Biochemist: Which surface of the target does the binder cover?

Structural biologist: A largely helical face of the spore cortex-lytic enzyme SleB, from an uncultured Caudovirales phage. It combines exposed leucines, acidic side chains and the start of the chain. All structures and binding effects here are computed, not measured.

Biochemist: The target sequence is: MITLAAATCLALNIYWEARDQDDDGQRMVADVTLERLLTPGYPDTICGVVYQHRAFSWTEDGKSDKPTDIEAYLRAEIIANETLLEGCSLCSGATHYATLDALPYWASDYDVIGMWGNHIFYTERQPLRHPPKRPENF

The starting design, a 78-residue minibinder, is: NTITLNVEITMEDGEIVRERKEVPAKIMKEFLKEIYKEAKKEYPDLSDEEIVDLFLKYFARVIKSKIERQRKAKEESQ

How do they meet?

Structural biologist: Mainly through two binder helices. The first, including binder residues 26 to 38, lies against target Leu4, Leu37 and Leu84 and hydrogen-bonds to exposed backbone. The second, including binder residues 55 to 69, covers target Asn81 and Leu85 and forms salt bridges with Glu82 and Glu86. Each step changes the binder and is compared with the reference, the best design so far.

Biochemist: What happens with Phe31Trp/Phe59Asp/Lys66Arg?

Structural biologist: It ranks far lower, with no reliable pose. In the reference, binder Phe31 sits among target Leu4, Ala6, Leu84 and Leu85, Phe59 touches Leu85, and Lys66 pairs with Glu86. Tryptophan may crowd the site, and aspartate would put charge beside a leucine, but the effects cannot be separated.

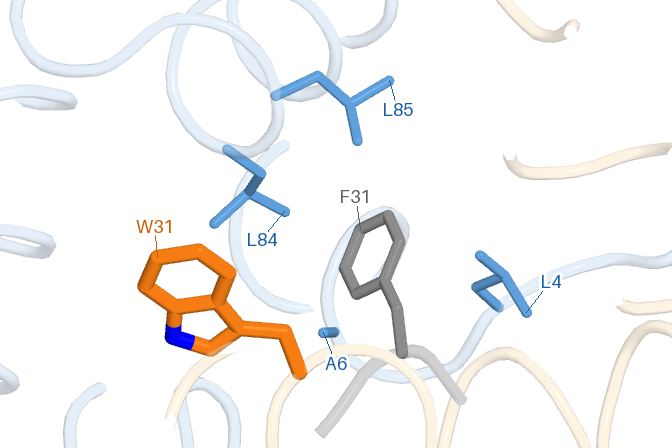
Phe31Trp overlaid on the reference pose by target Leu4, Ala6, Leu84 and Leu85, with the old side chain gray, the new one orange and target residues blue. Dashes in these pictures mark polar contacts in a single prediction; only those that persist from model to model count as bonds in the text.

Biochemist: And Glu34Met/Glu38Val/Val62Ile?

Structural biologist: Computed binding goes down sharply, and the binder's placement becomes uncertain. Binder Glu34 hydrogen-bonds to the backbone of target Ala5 and Ala6, a job methionine is poorly suited to. The other replacements alter contacts with target Ile2, Asn81 and Leu85, so they may contribute.

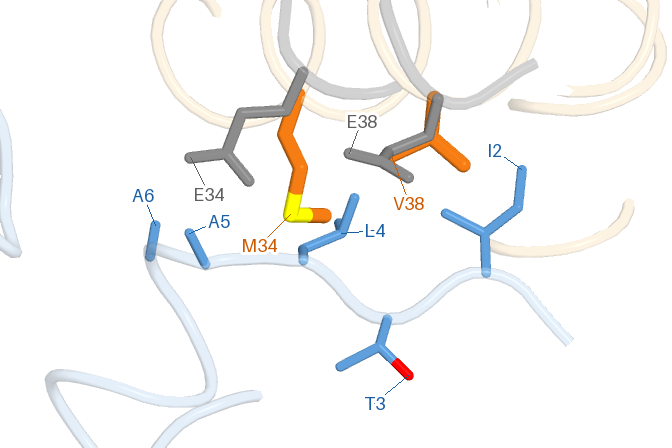
Glu34Met/Glu38Val overlaid on the reference pose near target Ile2, Leu4, Ala5 and Ala6.

Biochemist: What about Glu34Lys/Tyr58Phe?

Structural biologist: The modelled interaction gets much weaker, leaving no trustworthy pose. Lysine cannot accept hydrogen bonds from backbone amides, and phenylalanine lacks the hydroxyl with which binder Tyr58 can bond to target Asn81. Either loss could matter.

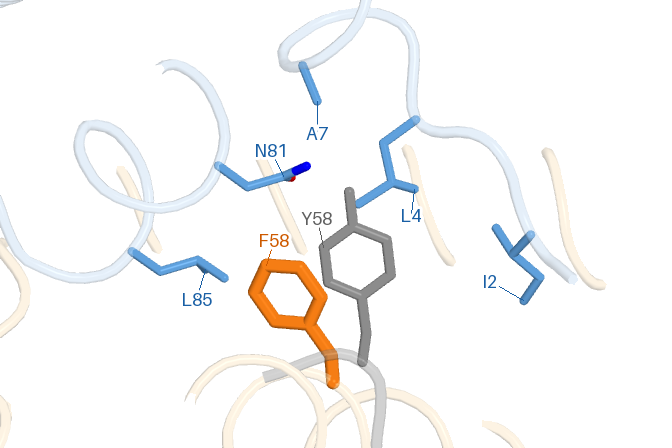
Tyr58Phe overlaid on the reference pose near target Leu4, Asn81 and Leu85.

Biochemist: How does Ile27Phe/Glu38Lys/Phe59Leu fare?

Structural biologist: Far lower in rank, with the pose unresolved. Binder Ile27 nestles against target Leu34, Leu37 and Leu84, where a ring may not fit. However, the charge reversal beside target Ile2 and the smaller side chain on Leu85 arrive with it.

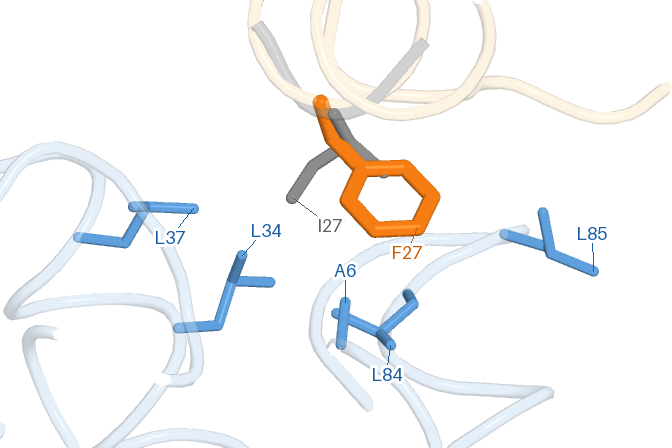
Ile27Phe overlaid on the reference pose among target Leu34, Leu37 and Leu84.

Biochemist: Next is Ile27Leu/Tyr58Val.

Structural biologist: Computed binding goes down steeply, and no dependable pose emerges. Leucine keeps the volume of binder Ile27 but changes its branching. Valine gives up both the reach and the hydroxyl that Tyr58 brings to target Leu4, Asn81 and Leu85. That looks the greater disturbance, though this pair cannot prove it.

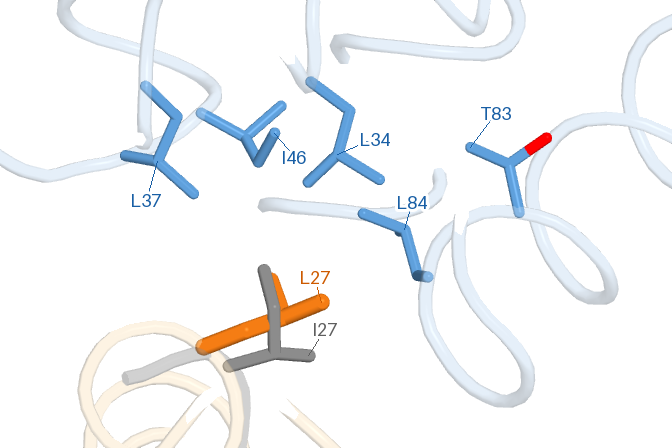
Ile27Leu beside target Leu34, Leu37 and Leu84.

Biochemist: What does Ile27Tyr/Phe55Asn/Lys66Glu do?

Structural biologist: It ranks much lower, again without a credible pose. Glutamate at binder position 66 would face target Glu82 and Glu86, plausibly turning attraction into repulsion. Tyr27 also brings a bulky polar ring to the target's leucines, while Asn55 replaces a residue that only grazes target Leu85.

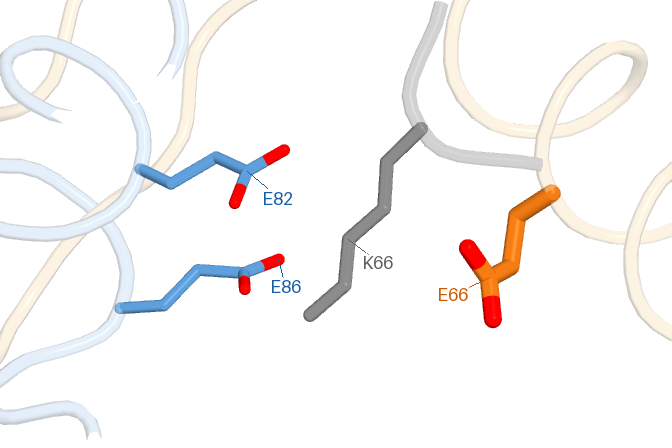
Lys66Glu overlaid on the reference pose beside target Glu82 and Glu86.

Biochemist: And Glu38Tyr/Phe59Tyr/Arg61Asn?

Structural biologist: The modelled interaction gets weaker, and the pose is uncertain. Binder Glu38 and Arg61 lie against target Ile2 and Met1, and Phe59 against Leu85. These contacts don't reveal which replacement costs most. The starting design is still the reference.

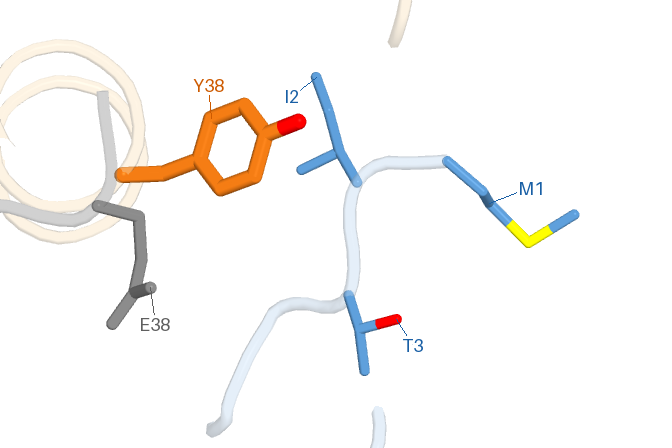
Glu38Tyr near target Met1, Ile2 and Thr3.

Biochemist: What comes of Asn6Thr/Lys21Arg?

Structural biologist: Computed binding goes up, and both replacements are carried forward. On the binder's second strand, Arg21 keeps the lysine's salt bridge to target Glu86 and now rests against that residue too, perhaps helped by its broad guanidinium group. Binder position 6 has no steady target contact before or after, but threonine suits a strand and may help indirectly. Neither is tested alone.

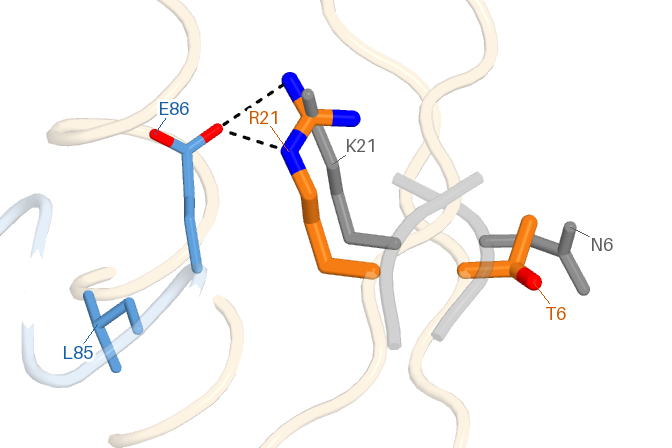
Lys21Arg and Asn6Thr, with target Leu85 and Glu86.

Biochemist: What about Glu34Asp alone?

Structural biologist: It ranks about level, so the reference stays. The shorter acid still touches target Leu4 and Ala5 and hydrogen-bonds to the backbone of Ala5 and Ala6, suggesting that the carboxylate matters more than its reach. Elsewhere, binder Pro24 and Val62 gain contact with target Leu38 and Glu82, while binder Ile27 and Arg69 leave target Ile46 and Ile78.

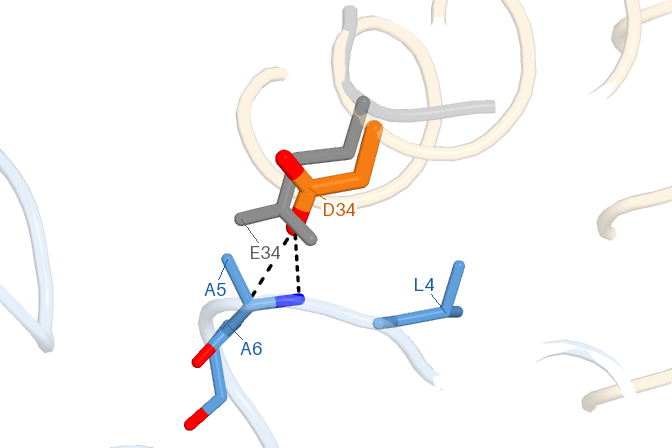
Glu34Asp beside target Leu4, Ala5 and Ala6.

Biochemist: And Glu34Asp/Ile51Val/Phe59Ala?

Structural biologist: The modelled interaction gets stronger, making this the new reference. Binder Asp34 keeps the backbone bonds, Val51 stays clear of the target like its predecessor, and Ala59 still touches target Leu85. Binder Pro24 gains target Leu38, while binder Ile27 and Phe31 shed some packing. Since Glu34Asp alone is neutral, the gain probably involves the smaller side chains in the second helix, though the contacts don't show how.

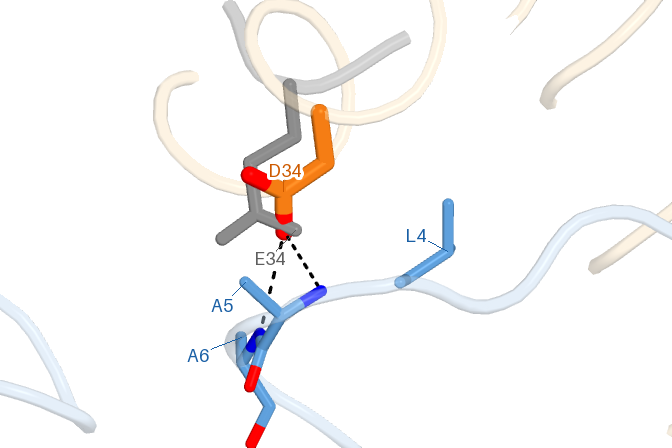
Glu34Asp with target Leu4, Ala5 and Ala6.

Biochemist: What does Lys66Gln do?

Structural biologist: Computed binding goes down. Binder Gln66 still touches target Glu82, but a neutral hydrogen bond replaces the salt bridge to Glu86. New hydrophobic contacts from binder Val23, Ile27 and Ile35 don't compensate, which suggests that this acidic patch prefers a positive partner.

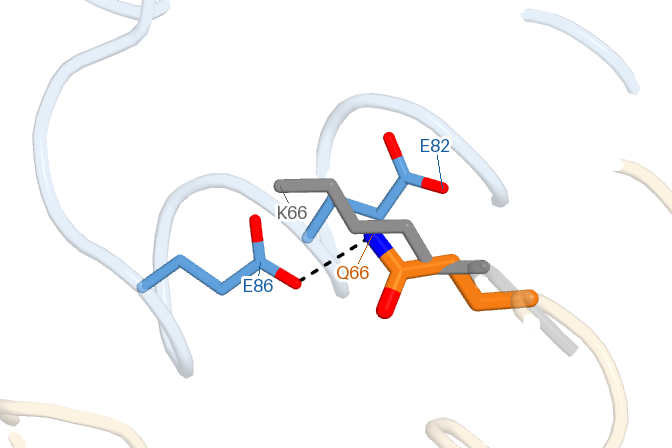
Lys66Gln beside target Glu82 and Glu86.

Biochemist: How about Tyr58Asn?

Structural biologist: That ranks far lower. Binder Tyr58 lies against target Leu4 and Asn81 and hydrogen-bonds to the latter, whereas asparagine merely brushes Met1 and Leu4. Binder Phe55 also loses target Leu85. Polarity alone seems insufficient here without the ring's reach and packing surface.

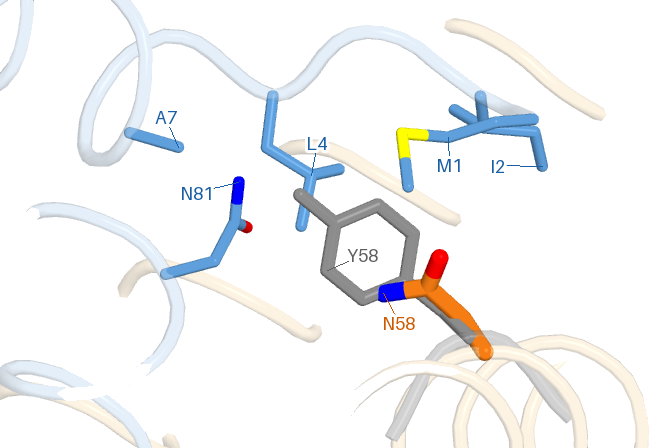
Tyr58Asn near target Met1, Leu4 and Asn81.

Biochemist: Then Arg21Tyr/Lys26Arg/Glu30Ser?

Structural biologist: The modelled interaction gets far weaker, with no convincing pose. Tyrosine cannot keep binder Arg21's salt bridge to target Glu86, and serine is probably too short for Glu30's bond to the backbone of target Ile46. Arginine may also disturb binder Lys26's bond to the backbone of target Leu37. Their shares are unknown.

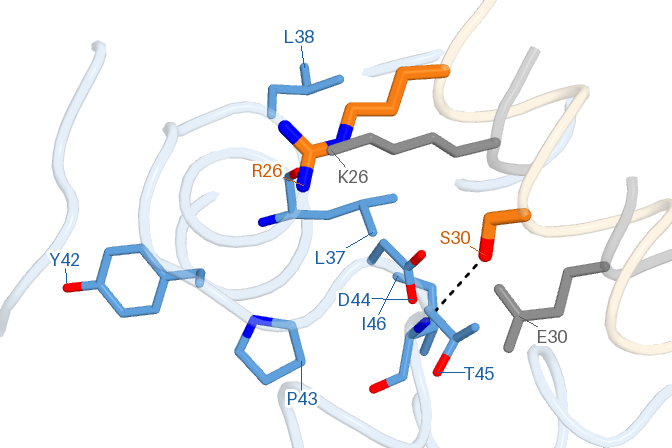
Lys26Arg/Glu30Ser near target Leu37, Asp44, Thr45 and Ile46.

Biochemist: What happens with Phe31Leu?

Structural biologist: Computed binding goes up markedly, and this becomes the reference. Binder Phe31 touches target Leu4, Leu84 and Leu85, while Leu31 touches only Leu84. Binder Glu30 gains a hydrogen bond to the backbone of target Cys47, so the smaller side chain may let the first helix settle better. The gain comes even though binder Phe55 and Ala59 lose target Leu85, and binder Arg69 approaches the like-charged target Arg27.

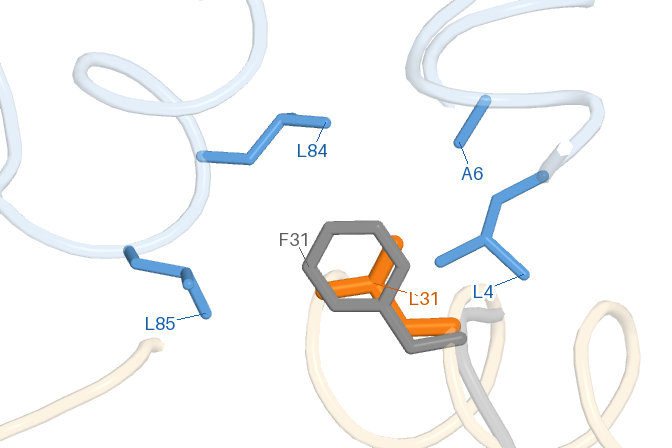
Phe31Leu among target Leu4, Ala6, Leu84 and Leu85.

Biochemist: And Arg21His/Glu30Asp/Lys66Pro?

Structural biologist: It ranks much lower, and the pose cannot be trusted. Both binder salt bridges to target Glu86 are at stake, since histidine is mostly neutral and proline is uncharged and disrupts helices. Binder Asp30 may also fall short of the backbone of target Ile46 and Cys47. No single cause is isolated.

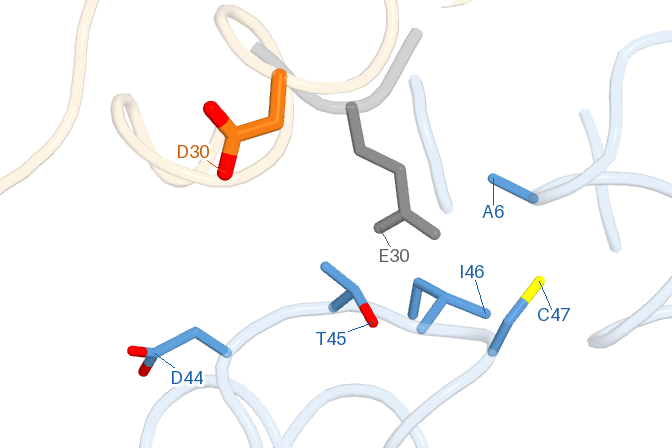
Glu30Asp overlaid on the reference pose near target Thr45, Ile46 and Cys47.

Biochemist: What about Leu5Met?

Structural biologist: Computed binding is essentially unchanged, and the reference stays. Either side chain on the binder's first strand only skims target Leu85. Binder Phe55 and Ala59 regain that leucine, and binder Arg69 moves away from target Arg27, with no net benefit.

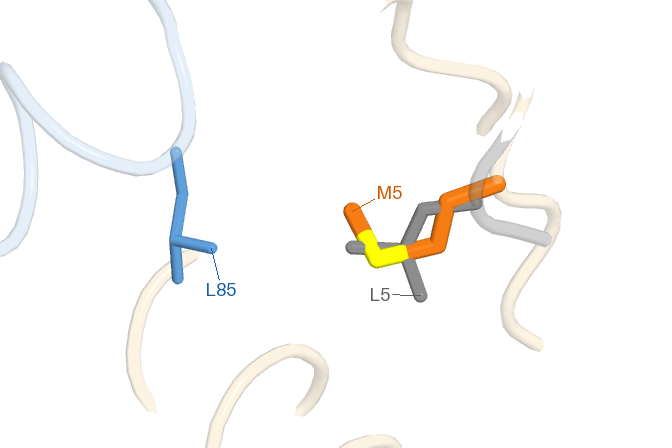
Leu5Met near target Leu85.

Biochemist: And Ile63Asn?

Structural biologist: The modelled interaction gets weaker. Both side chains hardly reach target Glu86, so the effect is probably indirect, perhaps because asparagine supports the binder's second helix less well. Binder Glu30 loses its bond to target Cys47, and added packing by binder Ile27, Leu54 and Phe55 does not make up the deficit.

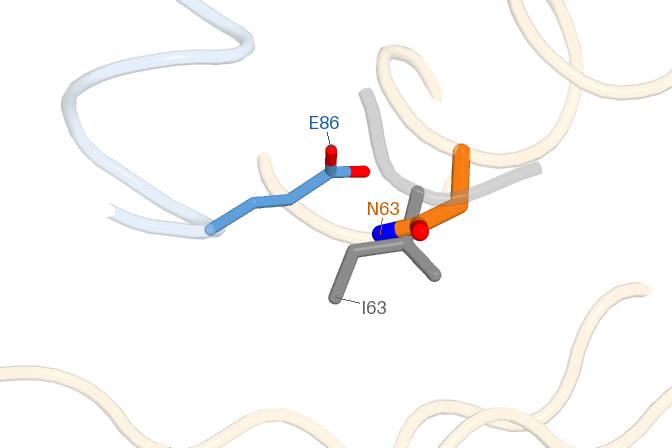
Ile63Asn near target Glu86.

Biochemist: Which design is best overall?

Structural biologist: The one carrying Asn6Thr/Lys21Arg/Phe31Leu/Glu34Asp/Ile51Val/Phe59Ala. It ranks far higher than the start, and its interface is predicted with confidence.

Its sequence is: NTITLTVEITMEDGEIVRERREVPAKIMKELLKDIYKEAKKEYPDLSDEEVVDLFLKYAARVIKSKIERQRKAKEESQ

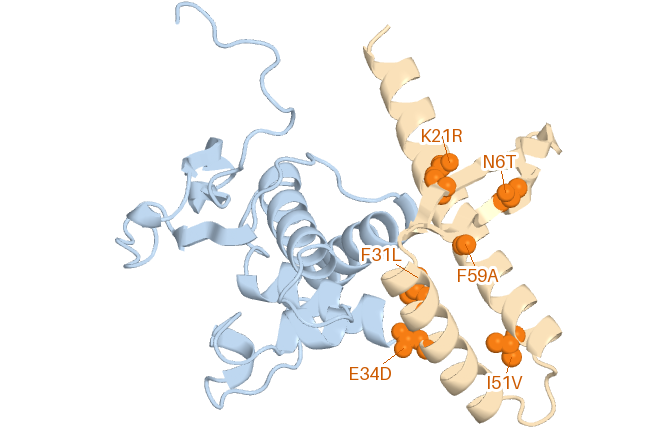
The final complex, with the target pale blue, the binder pale orange and side chains that differ from the start as orange spheres.

Biochemist: So what does this target want from a binder?

Structural biologist: The predictions favor acids that meet its exposed backbone: binder Glu30 at target Ile46 and Cys47, and aspartate or glutamate at binder position 34 for target Ala5 and Ala6. They also favor positive partners for its acidic residues, with binder Arg21 and Lys66 on target Glu86. Binder Lys26 and Arg69 add salt bridges to target Asp44 and Glu82, though neither is tested alone.

Against the target's leucines, fit appears to count for more than bulk. The best design has binder Ile27 on target Leu37 and Leu84, leucine rather than phenylalanine at position 31, and just alanine at 59. Binder Tyr58 is the large side chain to keep, spanning target Leu4, Asn81 and Leu85.

The clearest things to avoid are shrinking binder Tyr58, neutralizing Lys66 and replacing Ile63 with asparagine. With less certainty, because they appear only in combinations, the predictions also disfavor rings at binder position 27, tryptophan at 31 and losing the acid at 30 or 34.